# Tuning an antibody Fv against a Leptospiraceae cytochrome c domain-containing protein

Target sequence: MKYLLAMPFVLLLSCTSAQVKTKDDARAAEIWLAACSFCHGVDGKPPAEWADKGMRKFGTFGMKMGFFFGGDKMRAGIARTIAEGKGTEMRPFKGHLTDAEIAALVRHIESL

Starting Fv, numbered sequentially along each chain: VH: EVQLVESGGGLVKPGGSLKLSCAASGFDFDDYAMSWVRQTPEKRLELVAHISDDSSYTYYPDTVKGRFTISRDNAKNTLYLQMSSLKSEDTAMYYCTRLAFPLGHPAYWGQGTTLTVSS VL: DIVMTQSHKFMSTSVGDRVSITCKASQDISHWLAWYQQRPGQSPKLLIYSASRRHTGVPDRFTGSGSGTDFTFTISSVQAEDLAVYYCQQYWSYPYTFGGGTKLEIK

Predicted complex (target, then binder):
């Protein structure tokens, strides 16, 4: 006799992080496609031209572990890179994108 | 249709003050960063002031920093430029611009309003 | 500030000709460049963004090319209404800066 008492409580875990669908999250997807994907790729996998120049892949296991262990330190570091740029490789977005839009972009990158 | 209509230009003496307005219509004003760009009598174009969609960032080049203040009222779909300590070199046509989202170049321009600073 | 240089202030051409206008940036700006047309008595109008992409409604005869520091704007077959001043503009970093303009005259 196989009685598996399935507990329905597991179904509620997915609601907490989805409570905020902000204008900035919708805009982050638009920003990514229009301003970022040329170099970083739509899925975070750079096109060959940029990969040959050493453009980092996103959505890798290493990055997921970085988010897991680094938490808000890693998120803050990515936000600073977006805001301040990186030498001649990436333009600064501070002043063009708001802090809220940059934070939403960091969430977008984390989701890749 | 995107429409930007500047007003408030005129003749001002050096050291004077003037406030420009830009009425926006045909788009969701609070989704776009805005700038003032001026064109000198020599036809040079230069950024004068920039403001993010939520006013959390402003930028001024050194030529106007401390003298000009950009602001916006998103409830009224209006952009402003408060100018003070005006100099003769501030004489120009002043354009209201809507920046492209998300790339950030001036994509739509109003017809302009003229400021003349003269004794 | 990033200096944008358009070496030719004036250019003269005829209807049907191909004309190219150049723009040079004082530093690498990748593809963060736009081209504007200002006809007599009008405000500037965006033609090209991201160095090579046409803005909505811009005719195919207008093209842009280049990246880094050297950029070219080309009209493949000049029309009478193309009498204007053409400006390049970088939007890599603040302040956004414009070239000095190139006035195209149609014979």
């Amino acid at each position: 006799m196989k009685y598996l008492l399935a507990m329905p409580f597991v179904l509620l875990l997915s609601c907490t992080s989805a409570q905020v669908k902000t204008k900035d999250d919708a805009r982050a997807a638009e920003i990514w496609l229009a301003a970022c994907s040329f170099c970083h790729g739509v899925d975070g996998k750079p096109p060959a031209e940029w990969a040959d120049k050493g453009m980092r892949k996103f959505g890798t296991f290493g990055m997921k572990m970085g988010f897991f262990f680094g938490g808000d330190k890693m998120r803050a570091g990515i936000a600073r890179t977006i805001a301040e740029g990186k030498g001649t490789e990436m333009r600064p977005f501070k002043g063009h994108l708001t802090d809220a839009e940059i934070a939403a972009l960091v969430r977008h990158i984390e989701s890749l | 249709e995107v429409q930007l209509v500047e007003s408030g230009g005129g003749l001002v003496k050096p050291g004077g003050s003037l406030k420009l307005s830009c009425a926006a219509s045909g788009f969701d004003f609070d989704d776009y960063a805005m700038s003032w760009v001026r064109q000198t009598p020599e036809k040079r174009l230069e950024l004068v002031a920039h403001i993010s969609d939520d006013s959390s960032y402003t930028y001024y080049p050194d030529t106007v920093k401390g003298r000009f203040t950009i602001s916006r009222d998103n409830a009224k779909n209006t952009l402003y430029l408060q100018m003070s300590s005006l100099k003769s070199e501030d004489t120009a046509m002043y354009y209201c611009t809507r920046l492209a989202f998300p790339l950030g170049h001036p994509a739509y321009w109003g017809q302009g309003t003229t400021l003349t600073v003269s004794s | 500030d990033i200096v944008m240089t358009q070496s030719h202030k004036f250019m003269s051409t005829s209807v049907g000709d191909r004309v190219s206008i150049t723009c040079k940036a004082s530093q690498d700006i990748s593809h963060w460049l736009a081209w504007y047309q200002q006809r007599p008595g009008q405000s500037p109008k965006l033609l090209i963004y991201s160095a090579s992409r046409r803005h909505t409604g811009v005719p195919d005869r207008f093209t842009g090319s280049g990246s880094g520091t050297d950029f070219t704007f080309t009209i493949s077959s000049v029309q009478a209404e193309d009498l204007a001043v053409y400006y390049c503009q970088q939007y890599w970093s603040y302040p956004y800066t414009f070239g000095g303009g190139t006035k195209l005259e149609i014979k």

All structures and outcomes here come from computed models of the interface, not from measurements.

## CDR-H3 at the target's alanines

Problem: Heavy-chain Leu103 rests on target Ala34 and Ala35, and its backbone hydrogen-bonds to target Arg91. Is predicted binding enhanced by L103R?

Solution: No, greatly diminished, and the mutant cannot be placed reliably. A long cation probably suits neither the nonpolar alanines nor the positive Arg91. The starting design remains the current lead.

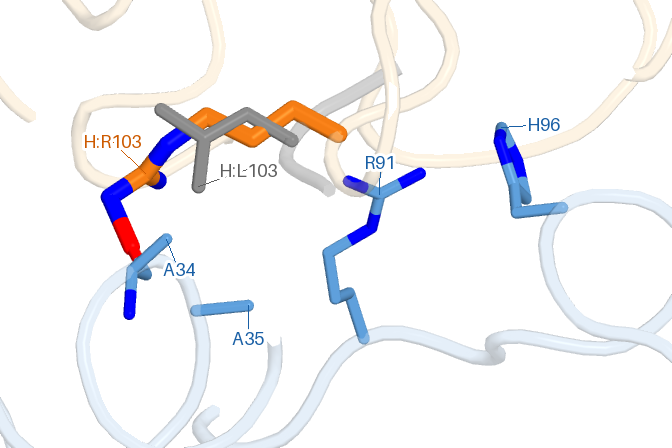
Heavy-chain L103R near target Ala34, Ala35 and Arg91, with the old side chain gray, the new one orange and target residues blue. In every panel, a dashed line is a polar contact in that particular model; the text counts only contacts that most of the models share.

## CDR-H2 and the surrounding loops

Problem: Heavy-chain Asp54 grazes target Thr98, Tyr57 lies against target Lys94 and Gly95, and Phe101 covers target Arg27, Glu30 and Ile31. Light-chain Trp32 meets target Ala35, Arg91 and Phe93. Heavy-chain D54E, Y57L and F101P with light-chain W32R: good idea or bad?

Solution: Bad idea; predicted binding drops. No dependable pose emerges, perhaps because so much aromatic surface disappears.

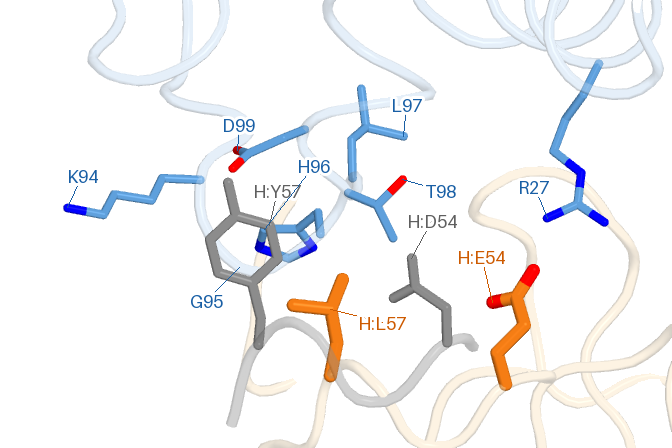
Heavy-chain Y57L and D54E near target Lys94, Gly95 and Thr98.

Problem: Light-chain His31 touches target Phe38, while light-chain Tyr94 contacts target Gly95 and His96, hydrogen-bonding to the glycine's backbone. If we introduce light-chain H31F and Y94N with heavy-chain Y57H, should we expect improvement?

Solution: No, expect a decline. The pose is uncertain, though removing both tyrosines may leave target Gly95 poorly covered.

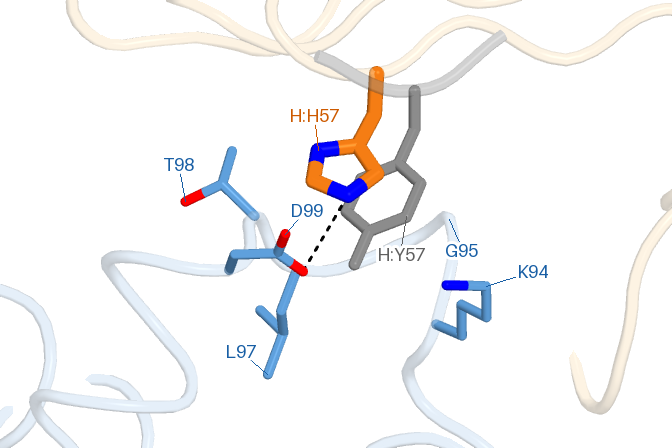
Heavy-chain Y57H near target Lys94 and Gly95.

Problem: Heavy-chain Asp31 forms salt bridges with target Lys23 and Arg27, and heavy-chain Pro102 sits on target Ile31 and Ala34. Is heavy-chain D31E, Y57G and P102A predicted to improve on the current lead?

Solution: No, a step backward, without a trustworthy pose. Glycine and alanine offer less surface and may loosen their loops.

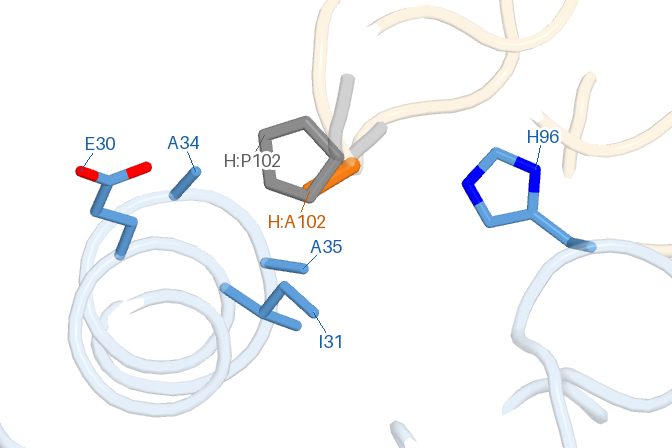
Heavy-chain P102A near target Ile31 and Ala34.

Problem: Heavy-chain Ser52 brushes target Thr98, light-chain Ser93 meets target Pro92, and light-chain Arg53 has no steady partner. Is predicted binding enhanced by heavy-chain S52K and Y57S with light-chain R53I and S93D?

Solution: No, diminished. The model settles on no clear arrangement, so contacts cannot explain why.

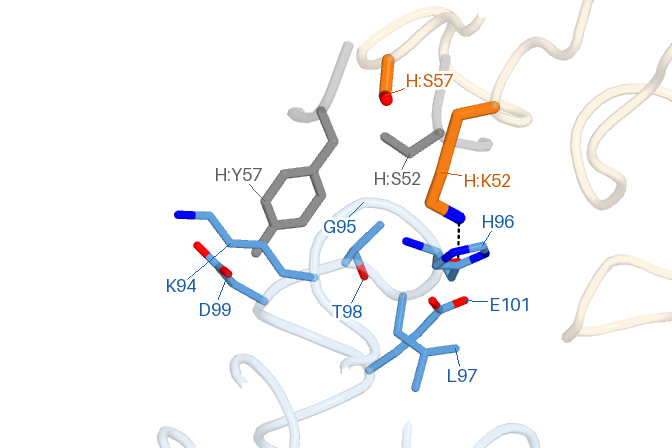
Heavy-chain S52K and Y57S near target Lys94, Gly95 and Thr98.

Problem: Heavy-chain Gly104 only skims target His96, close to where heavy-chain Phe101 covers the target helix. Heavy-chain F101G and G104P with light-chain Y94L: good idea or bad?

Solution: Bad idea; modelled binding falls and the placement is unreliable. Glycine discards the ring on the helix, and proline may distort CDR-H3. None of the mutations so far is kept.

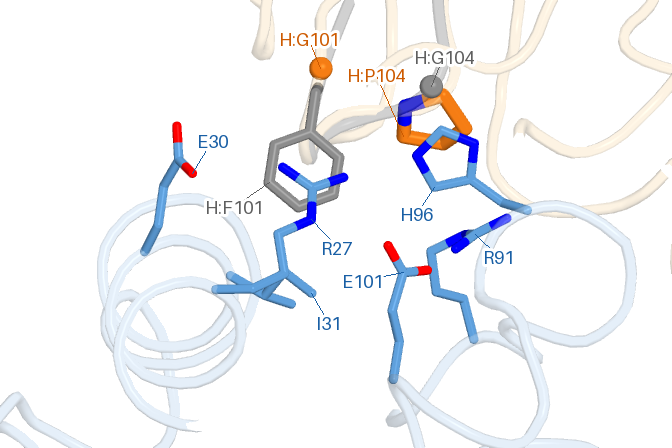
Heavy-chain F101G and G104P near target Arg27, Ile31 and His96.

## The charged patch and the His96 loop

Problem: Heavy-chain Asp53 pairs with target Arg27 but lies near the like-charged target Glu101. If we introduce heavy-chain D53R and G104F with light-chain H31F, should we expect improvement?

Solution: Yes, improvement is expected, and this becomes the current lead. Heavy-chain Arg53 bridges to target Asp24 and Glu101, despite nearby Lys23 and Arg27. Heavy-chain Phe104 lies against target His96 and Leu97, and light-chain Phe31 still touches target Phe38. The new salt bridges and packing plausibly outweigh losses that include heavy-chain Asp31's bridge to target Arg27 and light-chain Tyr94's bond to target Gly95.

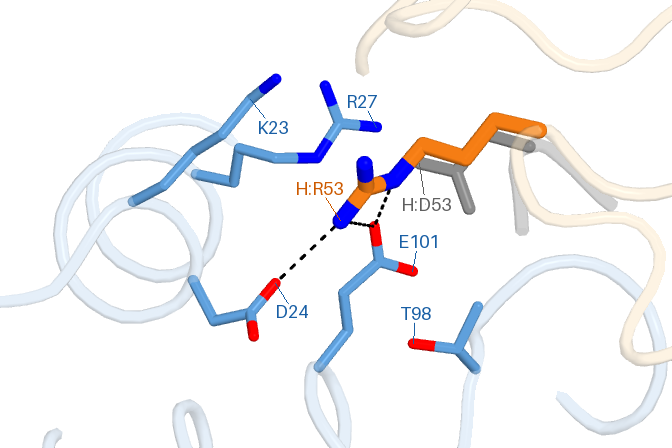
Heavy-chain D53R among target Lys23, Asp24, Arg27 and Glu101.

Problem: Heavy-chain His50 hydrogen-bonds to the backbone of target Gly95, and light-chain Asp28 grazes target Thr88. Is heavy-chain H50Y with light-chain D28S and R53H predicted to beat the current lead?

Solution: No, roughly equal, so it is set aside. Heavy-chain Tyr50 bonds to the backbone of target Gly95 and His96, while both light-chain sites stay peripheral. An added hydrogen bond need not bring a gain.

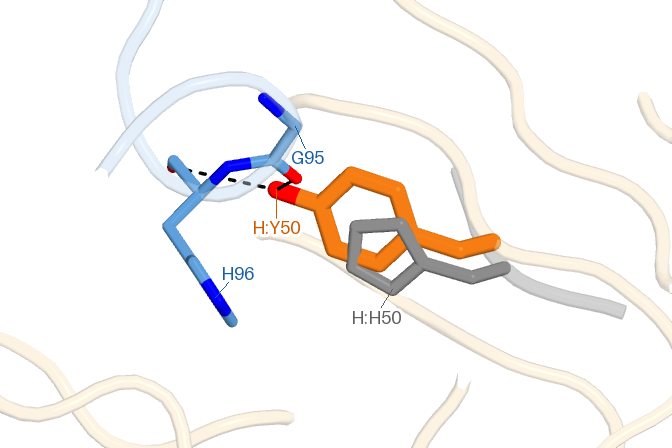
Heavy-chain H50Y beside target Gly95 and His96.

Problem: Light-chain Trp92 spans target Thr88, Met90, Arg91 and Pro92. Is predicted binding enhanced by light-chain W92T with heavy-chain R53K and F104Q?

Solution: No, diminished, and the pose shifts. Light-chain Thr92 hardly reaches the loop. Heavy-chain Gln104 hydrogen-bonds to target His96 but leaves Leu97, and heavy-chain Lys53 keeps the bridge to target Glu101 but not Asp24. Lost aromatic packing likely contributes.

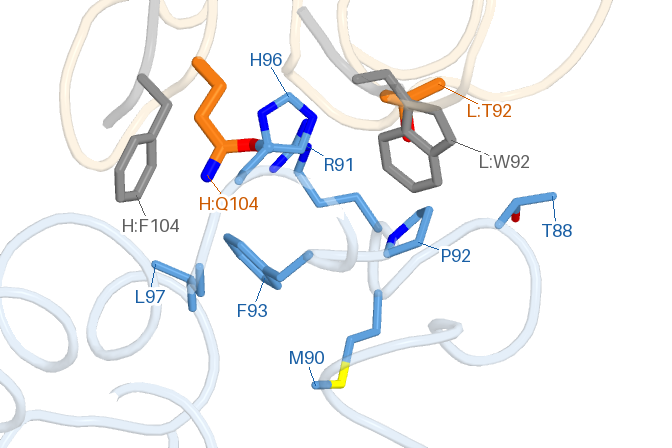
Light-chain W92T and heavy-chain F104Q near target Arg91, Pro92, His96 and Leu97.

## The light-chain loops and their heavy-chain neighbours

Problem: Light-chain Phe31 leans on target Phe38. F31N alone: good idea or bad?

Solution: Neither, really. Predicted binding holds steady, and the current lead stands. The asparagine finds no lasting partner, suggesting that the ring contact adds little.

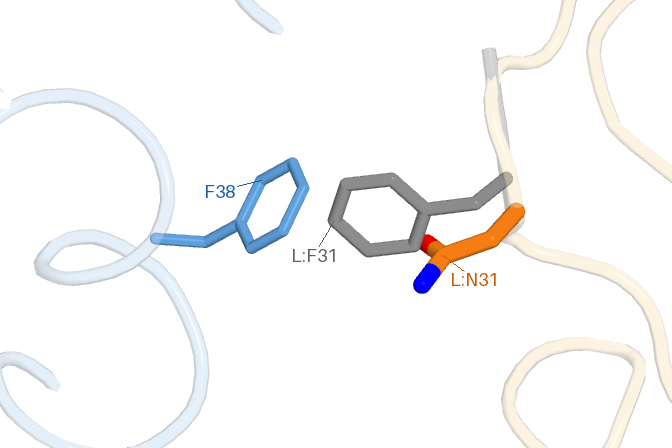
Light-chain F31N near target Phe38.

Problem: Heavy-chain Asp31 still pairs with target Lys23, Asp54 touches target Thr98, and Phe101 covers the helix. If we introduce heavy-chain D31E, D54E and F101L with light-chain D28L, should we expect improvement?

Solution: No, expect a decline. Heavy-chain Glu31 loses the salt bridge, Glu54 only brushes target Thr98, and Leu101 barely reaches target Arg27. Light-chain Leu28 settles on target Thr88, apparently too little compensation. Even conservative swaps can spoil a fit.

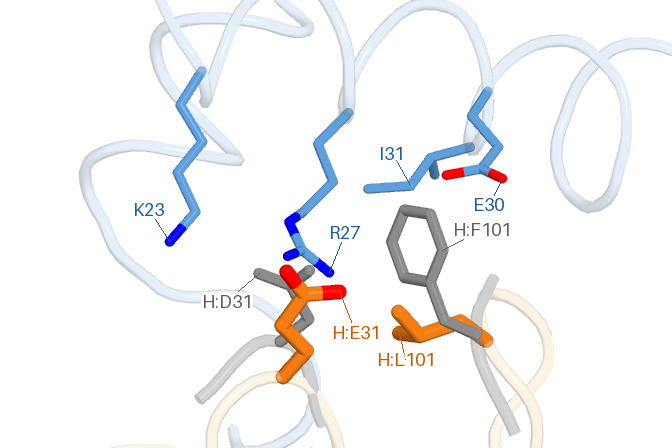
Heavy-chain F101L and D31E near target Lys23, Arg27, Glu30 and Ile31.

Problem: Light-chain Tyr91 makes a backbone hydrogen bond with target Arg91, and light-chain Tyr94 covers target Gly95 and His96. Are light-chain Y91H and Y94S with heavy-chain R53K predicted to improve on the current lead?

Solution: No, a step backward. Light-chain His91 keeps the backbone bond, but light-chain Ser94 trades packing for a hydrogen bond to target His96. Heavy-chain Lys53 again misses target Asp24. Either loss could matter.

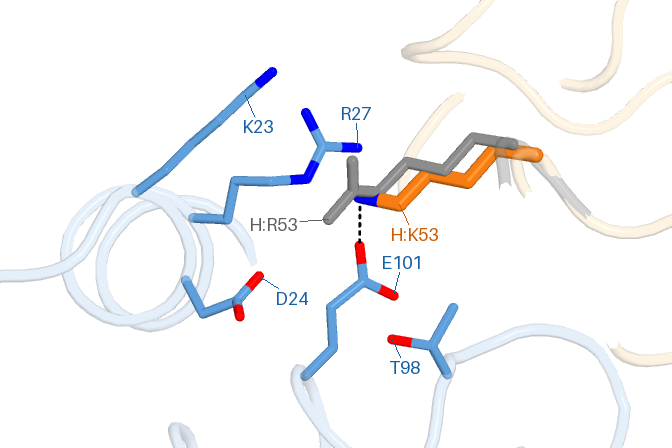
Heavy-chain R53K near target Asp24, Arg27 and Glu101.

Problem: In the current lead, light-chain Tyr94 lies on target Gly95 and His96 without its original hydrogen bond. Is predicted binding enhanced by Y94F?

Solution: Yes, enhanced, making this the current lead. The ring touches the same residues, so contacts alone do not explain the gain. Removing a hydroxyl that lacks a partner may make burial easier.

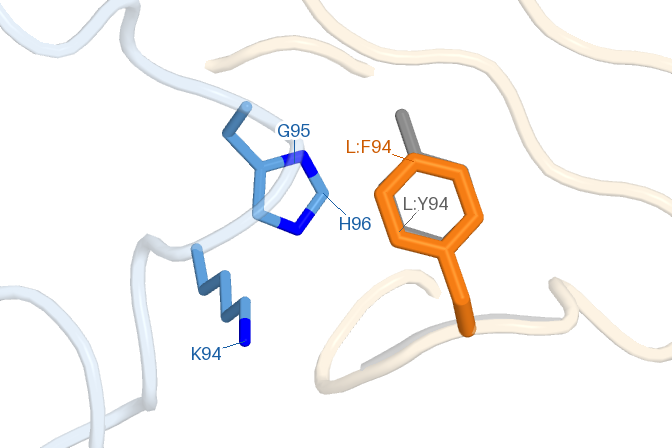
Light-chain Y94F beside target Gly95 and His96.

## CDR-H2 between the helices and Thr98

Problem: Heavy-chain Arg53 sits among mixed charges, and heavy-chain Tyr57 rests on target Lys94 and Gly95. Light-chain Asp28 contacts target Thr88, and Ser93 skims target Pro92. Heavy-chain R53Y and Y57Q with light-chain D28S and S93R: good idea or bad?

Solution: Good idea; predicted affinity rises sharply, and this becomes the current lead. Heavy-chain Tyr53 lies against target Lys23, Arg27 and Glu101 and hydrogen-bonds to Asp24, plausibly filling the patch without charge repulsion. Heavy-chain Gln57 bonds to the backbone of target Leu97 and touches Thr98. Light-chain Ser28 stays on target Thr88, Arg93 rests on target Pro92, and Ser30 gains a hydrogen bond to target Glu89. The credit belongs to the combination.

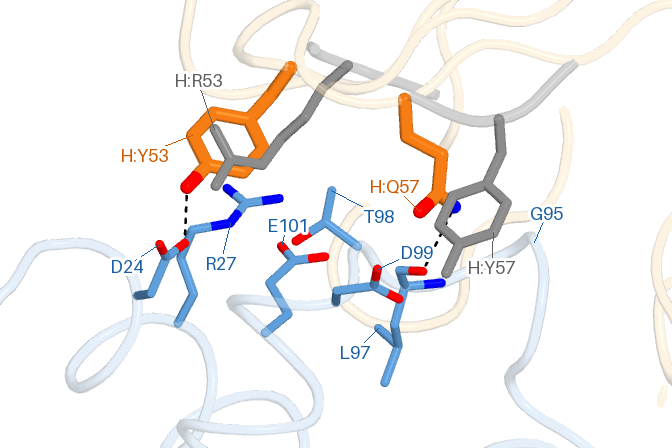
Heavy-chain R53Y and Y57Q near target Asp24, Arg27, Leu97, Thr98 and Glu101.

Problem: Heavy-chain Asp31, Gln57 and Phe101 engage target Lys23, Leu97 and Ile31 respectively, while light-chain Phe31 now lacks steady contact. If we introduce heavy-chain D31K, Q57H and F101Q with light-chain F31Y, should we expect improvement?

Solution: No, expect a steep decline. Heavy-chain Lys31 forfeits the salt bridge, Gln101 largely leaves the helix, and Tyr53 loses target Lys23 and Asp24. Heavy-chain His57 bonds to the backbone of target Asp99 instead, and light-chain Tyr31 grazes target Phe38. A weakened hold on the helix is the likely cause.

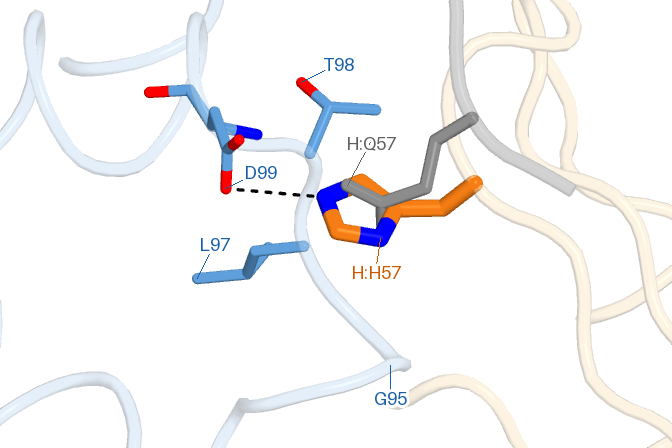
Heavy-chain Q57H near target Leu97, Thr98 and Asp99.

## The whole interface

The best design carries heavy-chain D53Y, Y57Q and G104F with light-chain D28S, H31F, S93R and Y94F. It has a confidently modelled interface and is predicted to bind far better than the start.

Final sequence: VH: EVQLVESGGGLVKPGGSLKLSCAASGFDFDDYAMSWVRQTPEKRLELVAHISYDSSQTYYPDTVKGRFTISRDNAKNTLYLQMSSLKSEDTAMYYCTRLAFPLFHPAYWGQGTTLTVSS VL: DIVMTQSHKFMSTSVGDRVSITCKASQSISFWLAWYQQRPGQSPKLLIYSASRRHTGVPDRFTGSGSGTDFTFTISSVQAEDLAVYYCQQYWRFPYTFGGGTKLEIK

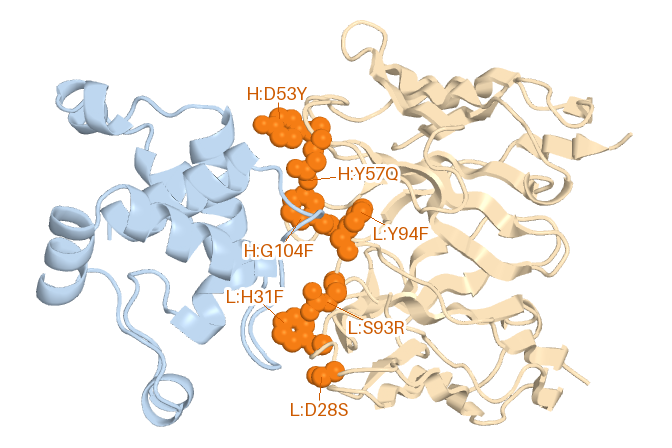
The final complex, with the target pale blue, the binder pale orange and side chains that differ from the start as orange spheres.

The predictions favor nonpolar CDR-H3 side chains, heavy-chain Phe101, Pro102, Leu103 and Phe104, against the target's Ile31–Ala35 stretch and His96–Leu97. Around target Lys23, Asp24 and Arg27, they favor a short acid at heavy-chain 31 and a neutral, hydrogen-bonding ring at heavy-chain 53. Heavy-chain Gln57 offers a polar partner for the target backbone at Leu97.

On the light chain, they favor Trp32 and Trp92 around target Arg91, and phenylalanine over tyrosine at 94, while position 31 appears tolerant. Avoid arginine at heavy-chain 103. Be wary, too, of replacing heavy-chain Asp31 or Phe101 or either light-chain tryptophan: every such mutant is predicted to bind worse, though each also carries other mutations.